Q: The target is glycine cleavage system protein R from Rhodospirillales, possibly just one domain of it: MATSLVLTILGDDKPGFVEVLASAVTANGANWLESRMTHLAGKFAGIVHIEAPEQELSAVSAALKALSSQDLQIVVEQSGTVSATGNHSTHVLELTGSDHPGIVHDFTRVLAGRKISIEELITDTDSASMAGGKVFRATAVIRVPETVDVTDLQNDLEELANDLMVDISLGEDP

The starting design is a 64-residue minibinder: SNFPFSGITLDEMRRLMREALAIVEEFRERNRDDPDLARAFERRGEALAAIFEEQLAEKARRAS

The predicted pose of the binder on its target:
Amino acid sequence: MATSLVLTILGDDKPGFVEVLASAVTANGANWLESRMTHLAGKFAGIVHIEAPEQELSAVSAALKALSSQDLQIVVEQSGTVSATGNHSTHVLELTGSDHPGIVHDFTRVLAGRKISIEELITDTDSASMAGGKVFRATAVIRVPETVDVTDLQNDLEELANDLMVDISLGEDP
Amino acid sequence: SNFPFSGITLDEMRRLMREALAIVEEFRERNRDDPDLARAFERRGEALAAIFEEQLAEKARRAS
Repeated sequence: MATSLVLTILGDDKPGFVEVLASAVTANGANWLESRMTHLAGKFAGIVHIEAPEQELSAVSAALKALSSQDLQIVVEQSGTVSATGNHSTHVLELTGSDHPGIVHDFTRVLAGRKISIEELITDTDSASMAGGKVFRATAVIRVPETVDVTDLQNDLEELANDLMVDISLGEDP
Repeated sequence: SNFPFSGITLDEMRRLMREALAIVEEFRERNRDDPDLARAFERRGEALAAIFEEQLAEKARRAS
């Protein structure tokens, strides 16, 4: 069963970005159906229509959002999503830990299972300076349904942190 | 905001907005027989317009 994702992209017109985006789509089991881009004055804006299996939607959406940067904004909309308006609270979630394969996929899949939407996700991998290992960092802007208690969310995030062996903090003032 | 509108004039930004929104409307209309997909394009268009309007207002304030 396949579901559509609709992306809007806005940013600096850089060589190779469309290839990076297409690679992320393919790497996450999705299919690029069509797109249209417009360019003006070194900027571009574009629409992309993607199809993905339902179980991969949250992971591919998060991977695409993780490509966002200070000079590139990607916003993802799932077909058949109930209205984004409604009683939700917005929080900033910070995650730090040892990098390992699939950490973004695991993290986002757990959030999706609790009906928490990821509005933005920025990820980074740095080498630890003296230790020589890799440190994974993620900053996520999440939308939490009003039916979810923030204290319960914090407890759930601590459980997730233990499972992924990462540190998670909720950094927004409510 | 983390929005990349430096180096573009107010008029250029308005043109980019109009072109982007026209693309969204074209995609919405072409997919009208799939209501969920058409609604997704509609919602993206509304969100994109809101982003552009906010950034246009910010740019106009800086230009004055």

Where do they meet?

A: The binder's opening loop and two helices lie across the target's strands, around target Val6, Thr8, Leu10, Leu40 and Ile47, with target Glu34, Arg36, Lys43 and Glu77 nearby. All structures and changes in binding here are computed, not measured.

Q: The first step is Arg43Phe, in binder helix 2. The arginine forms a salt bridge with target Glu77, touches Ser83 and hydrogen-bonds to the Thr81 backbone. What happens?

A: The calculation disfavors it, and the starting design remains the running best. The variant cannot be placed reliably, so its contacts are unknown. A rigid, nonpolar ring may fit this polar edge poorly.

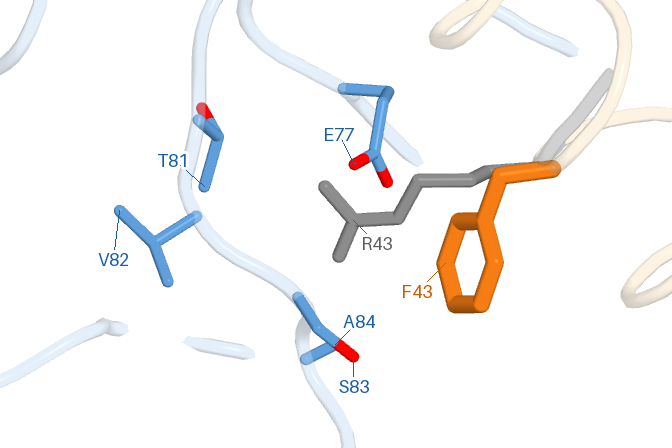
Arg43Phe, overlaid on the earlier pose near target Glu77, Thr81 and Ser83, with the old side chain gray, the new one orange and target residues blue. The close-ups each come from a single predicted structure, whose polar contacts are dashed; the text follows the consensus of the predictions, so the two can differ.

Q: In helix 1, binder Arg30 pairs with target Glu34 and sits near target Arg36. What does Arg30Lys do?

A: Predicted affinity increases, making this the running best. Lysine keeps the salt bridge without the close approach to Arg36, which probably eases repulsion between positive charges.

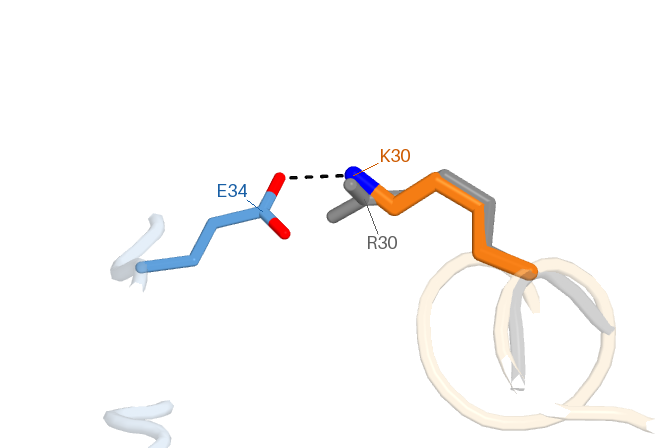
Arg30Lys beside target Glu34, with the old binder overlaid on the new pose.

Q: Next is Val24Ala/Arg44Ser. Binder Val24 touches target Ile47, while binder Arg44 lies across target Val6, Thr8 and Val75 and pairs with Glu77 and Glu120.

A: This design is predicted to bind much more tightly and is carried forward. Ala24 still touches target Ile47, and Ser44 hydrogen-bonds to target Thr8. Binder Ala40 and Ile51 now reach target Val6 and Leu10, respectively. Smaller side chains may let the helices settle closer, though neither mutation is tested alone.

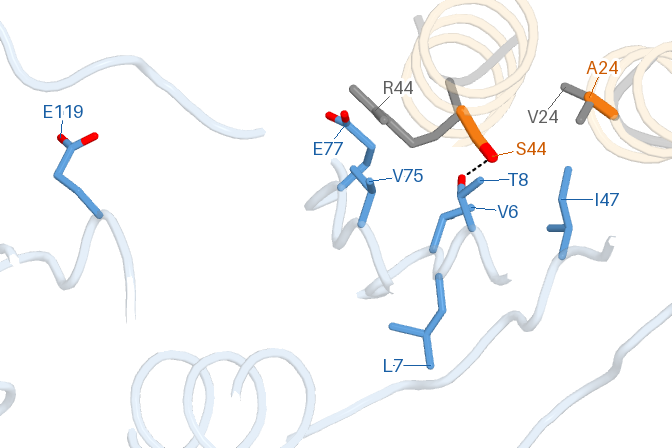
Val24Ala/Arg44Ser among target Val6, Thr8, Ile47, Val75 and Glu77.

Q: And Leu16Lys/Arg43Ala? The leucine rests on target Thr38, Leu40 and Ala45, and the arginine bonds to target Glu77 and the Gln78 backbone.

A: Predicted affinity decreases sharply, so both are dropped. Lys16 retains only target Leu40, and Ala43 touches target Glu77 without the polar bonds. A charge on a largely nonpolar patch is plausibly costly, but either mutation could be responsible.

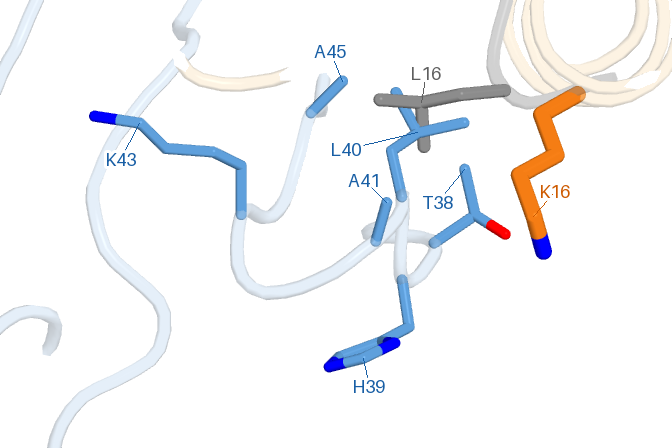
Leu16Lys near target Thr38, Leu40 and Ala45.

Q: What about Pro4Leu/Asn31His/Ala47Val? Binder Pro4 touches target Leu10 and makes a backbone hydrogen bond to target Lys43. Binder Asn31 has no lasting contact, and Ala47 grazes target Val75.

A: The calculation favors the trio, which becomes the running best. Leu4 keeps the backbone bond and meets target Asp71, His31 hydrogen-bonds to target Glu34, and Val47 covers target Thr8 and Val75. Filling out loose contacts may explain the gain, but the credit cannot be divided.

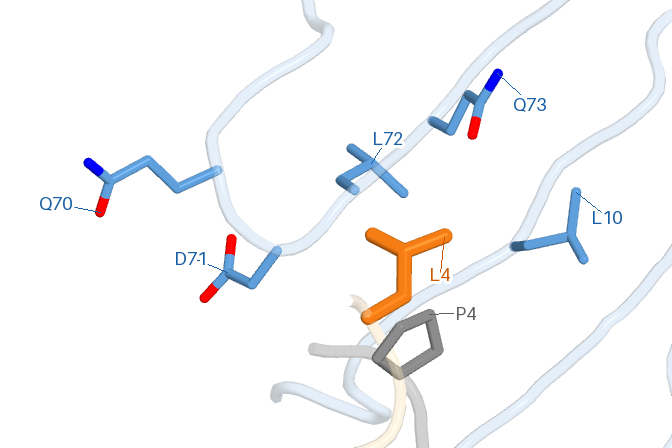
Pro4Leu near target Leu10, Gln70 and Asp71.

Q: Then comes Leu4Phe/Glu12Gln/Arg43Met. Binder Leu4 contacts target Lys43 and Asp71, Glu12 touches target Leu40, and Arg43 still bridges to target Glu77.

A: Predicted affinity is essentially unchanged, and the running best stands. Phe4 only brushes target Gln70, Gln12 stays on target Leu40, and Met43 lies against target Glu77. The salt bridge seems dispensable here, perhaps because methionine preserves a long, flexible shape.

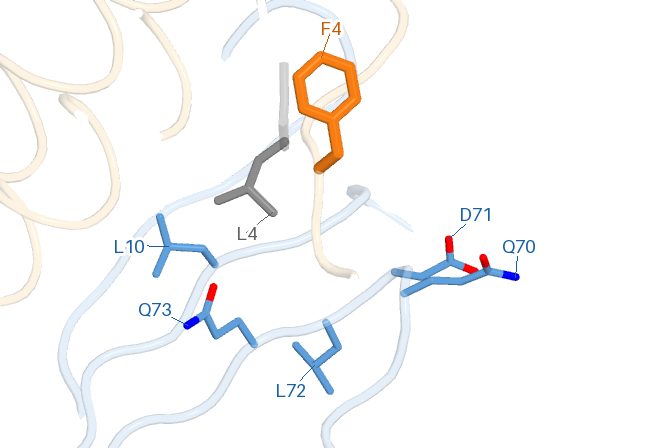
Leu4Phe beside target Gln70, Asp71 and Gln73.

Q: How does Asn2Lys/Phe27Tyr fare? The asparagine touches target Gln70 and bonds to the Ser69 backbone. The phenylalanine covers target Glu34, Ser35, Arg36 and Ile47.

A: It is expected neither to help nor to hurt, and is not kept. Lys2 additionally reaches target Leu72 and Gln73, while Tyr27 adds a hydrogen bond to the target Ser35 backbone. Such bonds may merely replace bonds to water.

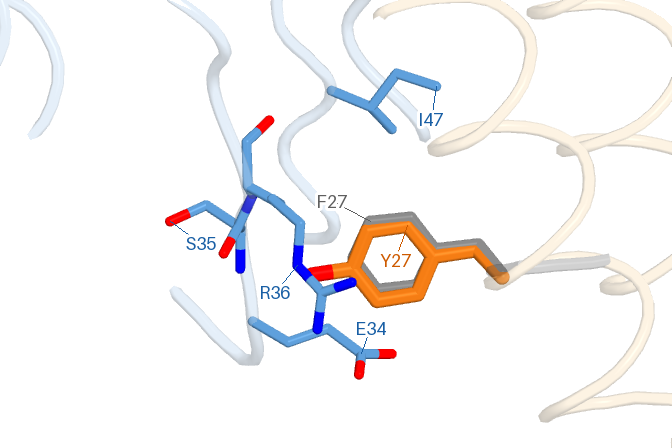
Phe27Tyr against target Glu34, Ser35, Arg36 and Ile47.

Q: In Phe5Gln/Arg15Trp/Asp36Tyr, the original binder residues touch target Lys43, Leu40 and Gly80, respectively. What changes?

A: The calculation shows no clear preference, so the running best stays. Gln5 loses steady contact, while Trp15 and Tyr36 keep their predecessors' partners. The new rings apparently find little extra surface to cover.

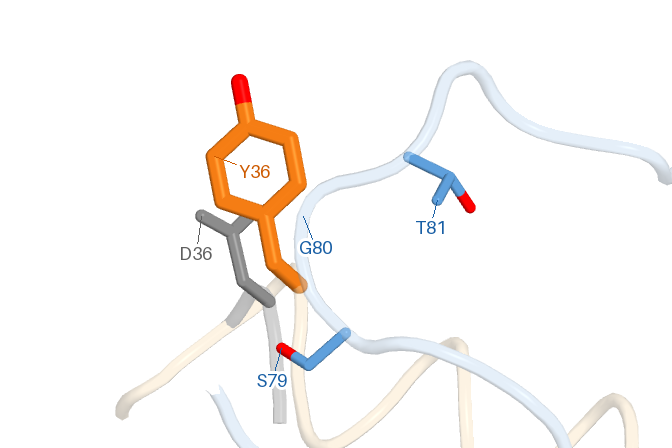
Asp36Tyr near target Ser79, Gly80 and Thr81.

Q: What of Leu16Ile/Ser44Gln? Binder Leu16 now touches target Thr38, His39 and Leu40, and Ser44 bonds to target Thr8.

A: The pair is predicted to bind more weakly and is set aside. Ile16 shifts toward target Lys43, Phe44 and Ala45. Gln44 keeps the Thr8 bond and adds others to the target Val6 and Val75 backbones, yet binder Ala40, Val47 and Leu48 each lose a contact. The longer side chain may prop helix 2 away, although isoleucine could also contribute.

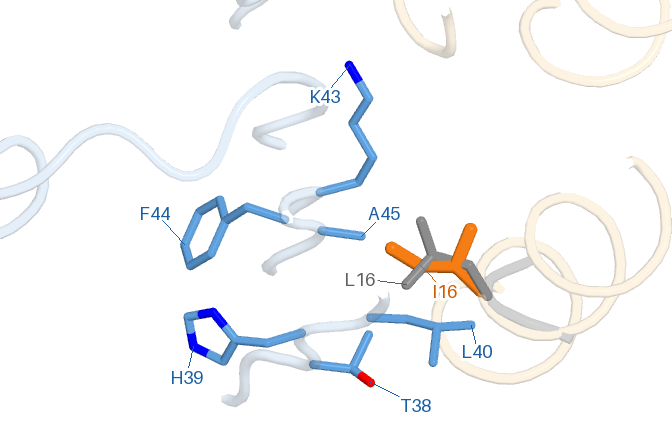
Leu16Ile among target Thr38, Leu40, Lys43 and Ala45.

Q: Binder Glu19 hydrogen-bonds to target Thr38, and binder Glu26 pairs with target Arg36. What follows from Glu19Asp/Glu26Ala?

A: Predicted affinity holds steady, and neither is retained. Asp19 touches Thr38 without the bond, and Ala26 scarcely reaches Arg36. Both polar links probably contribute little overall.

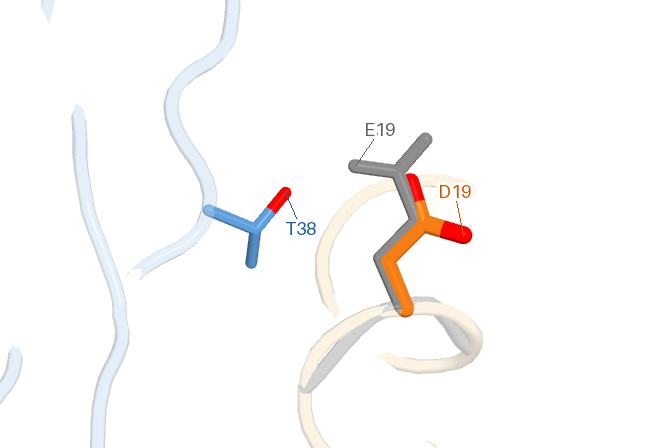
Glu19Asp beside target Thr38, with the old binder overlaid on the new pose.

Q: Binder Ala40 sits against target Val6 and Ser79. What does Ala40Gly do?

A: It makes no clear difference to the prediction, so alanine stays. Glycine hardly reaches either partner, and binder Arg43 loses its salt bridge to target Glu77, again suggesting that this bridge is optional.

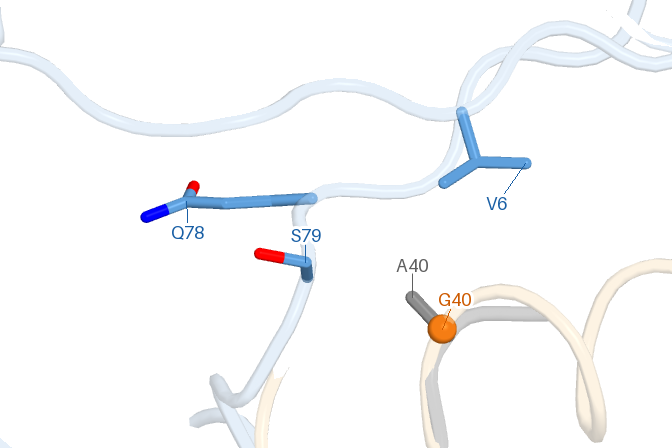
Ala40Gly near target Val6, Gln78 and Ser79.

Q: And Ala40Ile/Phe52Trp, changing that same alanine and a phenylalanine that rests on target Leu10 and Ala45?

A: The design is predicted to bind about as tightly and is not adopted. Ile40 adds target Glu77 and Gln78, while Trp52 has no steady contact. Binder Leu4 and Phe5 now touch target Leu10, possibly compensating.

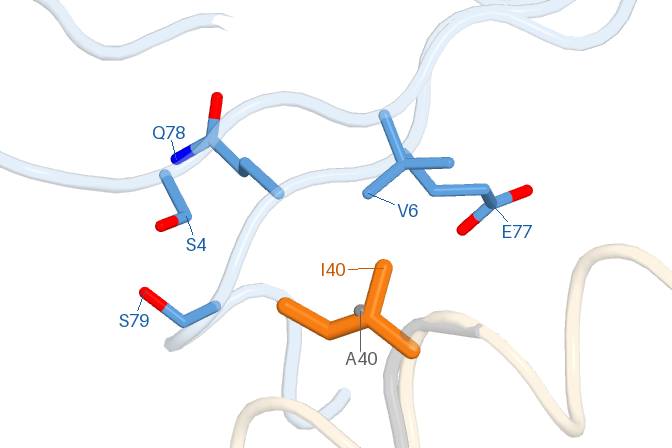
Ala40Ile among target Val6, Glu77, Gln78 and Ser79.

Q: Now Ser1Phe/Ala24Phe/Lys30Arg. Binder Ser1 has no regular partner, Ala24 lightly touches target Ile47, and Lys30 pairs with target Glu34.

A: These are expected to hurt and are discarded. Phe1 finds no partner, Arg30 again approaches target Arg36, and Phe24 reaches target Thr8, Gly46 and Ile47. Binder Ile23 loses target Ile47, and binder Ser44 loses its bond to target Thr8. Crowding and renewed repulsion are both plausible causes.

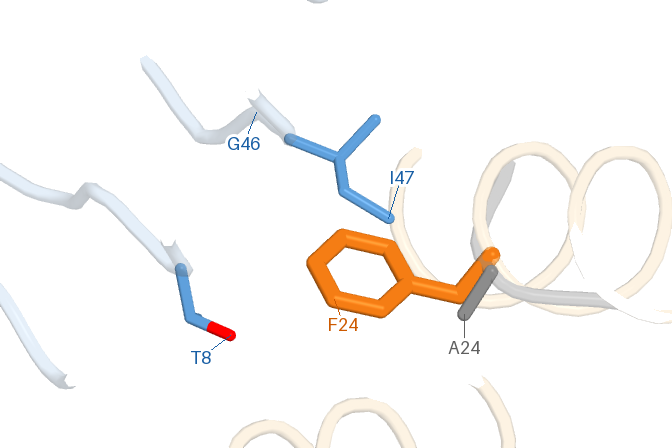
Ala24Phe against target Thr8, Gly46 and Ile47.

Q: What does Phe52Tyr do alone, given the phenylalanine's contacts with target Leu10 and Ala45?

A: Predicted affinity stays about level, and the running best is unchanged. Tyr52 makes no lasting contact, but binder Leu4 and Phe5 meet target Leu10 and binder Leu16 meets target Ala45. Other side chains seem able to cover this patch.

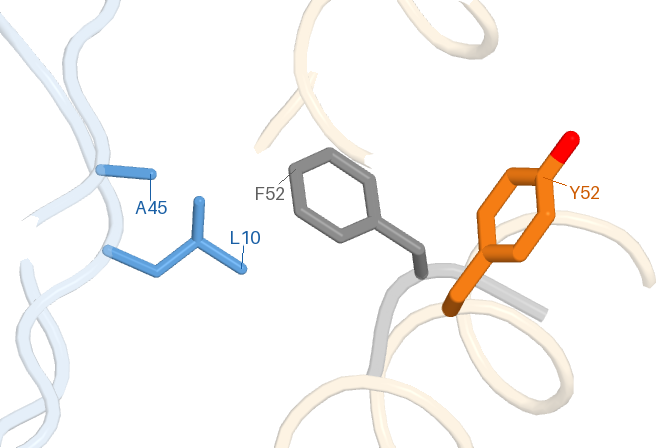
Phe52Tyr near target Leu10 and Ala45.

Q: Next, Glu26Pro/Phe27Tyr. The glutamate bridges to target Arg36, and the ring spans target Glu34 through Arg36 and Ile47.

A: This pair is disfavored by the calculation and left behind. Pro26 has no steady contact, and Tyr27 bonds to the target Ser35 backbone but loses target Ile47. Since Ala26 and Tyr27 are each tolerated in other combinations, the likely cause is proline distorting helix 1.

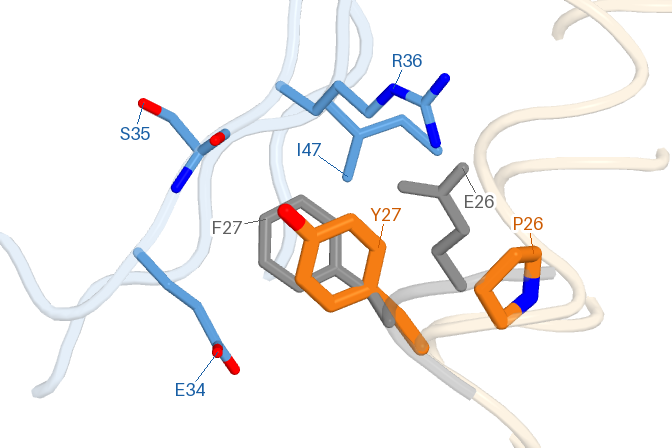
Glu26Pro/Phe27Tyr near target Glu34, Ser35, Arg36 and Ile47.

Q: Binder Asp36 touches target Gly80. How does Asp36Ala compare?

A: It is expected to have little effect and is not carried forward. Alanine just skims target Ser79 and Gly80, suggesting that this position asks little of its side chain.

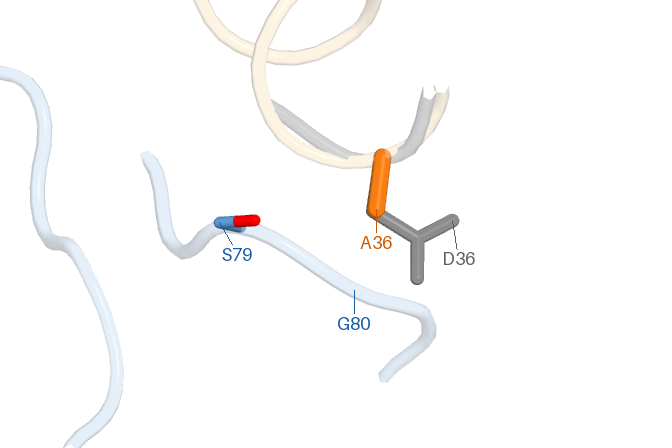
Asp36Ala beside target Ser79 and Gly80.

Q: What about Ser1Pro/Arg15Ile? The serine has no stable contact, and the arginine lies on target Leu40.

A: The calculation rates it much like the running best, which stays. Pro1 remains free, and Ile15 touches target Leu40 while binder Leu16 loses it. The charge at binder position 15 appears unnecessary.

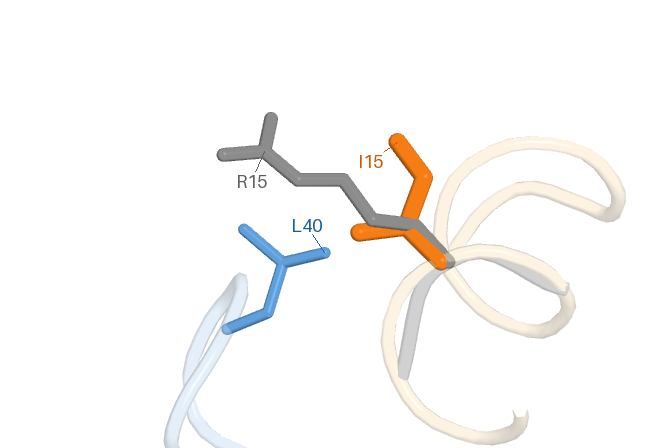
Arg15Ile beside target Leu40.

Q: Consider Glu12Lys/Phe41Tyr/Val47Glu. Binder Glu12 touches target Leu40, Phe41 covers target Val6, Ile47 and His49, and Val47 meets target Thr8 and Val75.

A: Predicted affinity decreases, so none is kept. Lys12 stays on target Leu40, and Tyr41 trades target His49 for a hydrogen bond to target Glu34. Glu47 loses target Thr8 and sits near target Glu77. Repulsion between those glutamates is a plausible cause, though it is not isolated.

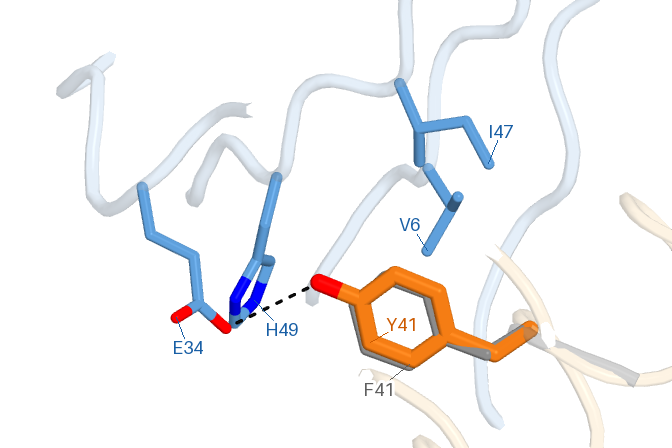
Phe41Tyr among target Val6, Glu34, Ile47 and His49.

Q: And Leu4Phe/Glu12Gln with binder Arg43 left intact? The leucine contacts target Lys43 and Asp71, and the glutamate touches target Leu40.

A: Predicted affinity is about the same, and the pair is not adopted. Phe4 grazes target Gln70 and Gln12 keeps target Leu40. Binder Phe3 gains target Leu10, Gly11 and Asp71, so the loop may compensate by rearranging.

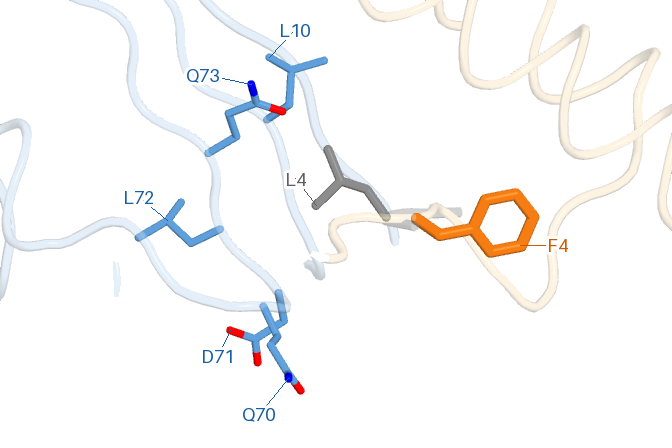
Leu4Phe near target Leu10, Gln70 and Asp71.

Q: Which design is best overall?

A: The one from step five, carrying Pro4Leu/Val24Ala/Arg30Lys/Asn31His/Arg44Ser/Ala47Val. It is predicted to bind far more tightly than the start, with a confidently modelled interface.

Its sequence is: SNFLFSGITLDEMRRLMREALAIAEEFREKHRDDPDLARAFERSGEVLAAIFEEQLAEKARRAS

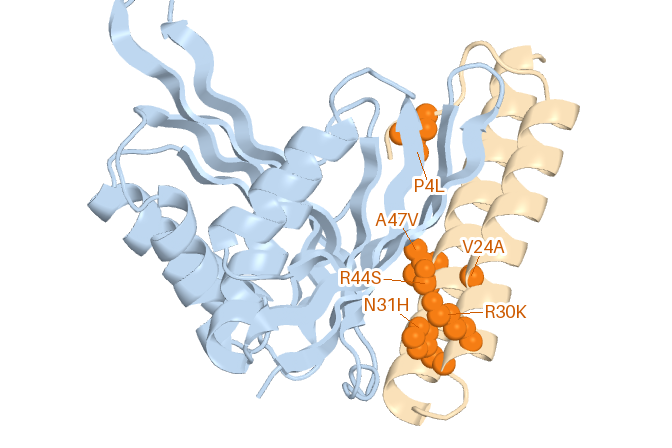
The final complex, with the target pale blue, the binder pale orange and side chains that differ from the start as orange spheres.

Q: What does this target want from a binder?

A: The predictions favor close, mostly nonpolar packing across its strands. Binder Leu16, Ile23, Phe27, Phe41, Val47, Leu48 and Ile51 carry that surface, covering target Val6, Thr8, Leu10, Leu40, Ile47 and Val75. Small residues at binder 24 and 44 appear to leave room for it, with Ser44 bonding to target Thr8. Near target Glu34, lysine is favored over arginine at binder 30, and His31 supplies a hydrogen bond.

Binder positions 4, 12, 15, 36, 40 and 52 tolerate several side chains, while 43 seems to suit a long, flexible one. Phenylalanine at 43 is disfavored by itself. On evidence from combined mutations, the predictions also argue against bulk at 24 or 44, lysine at 16, proline at 26 and a negative charge at 47.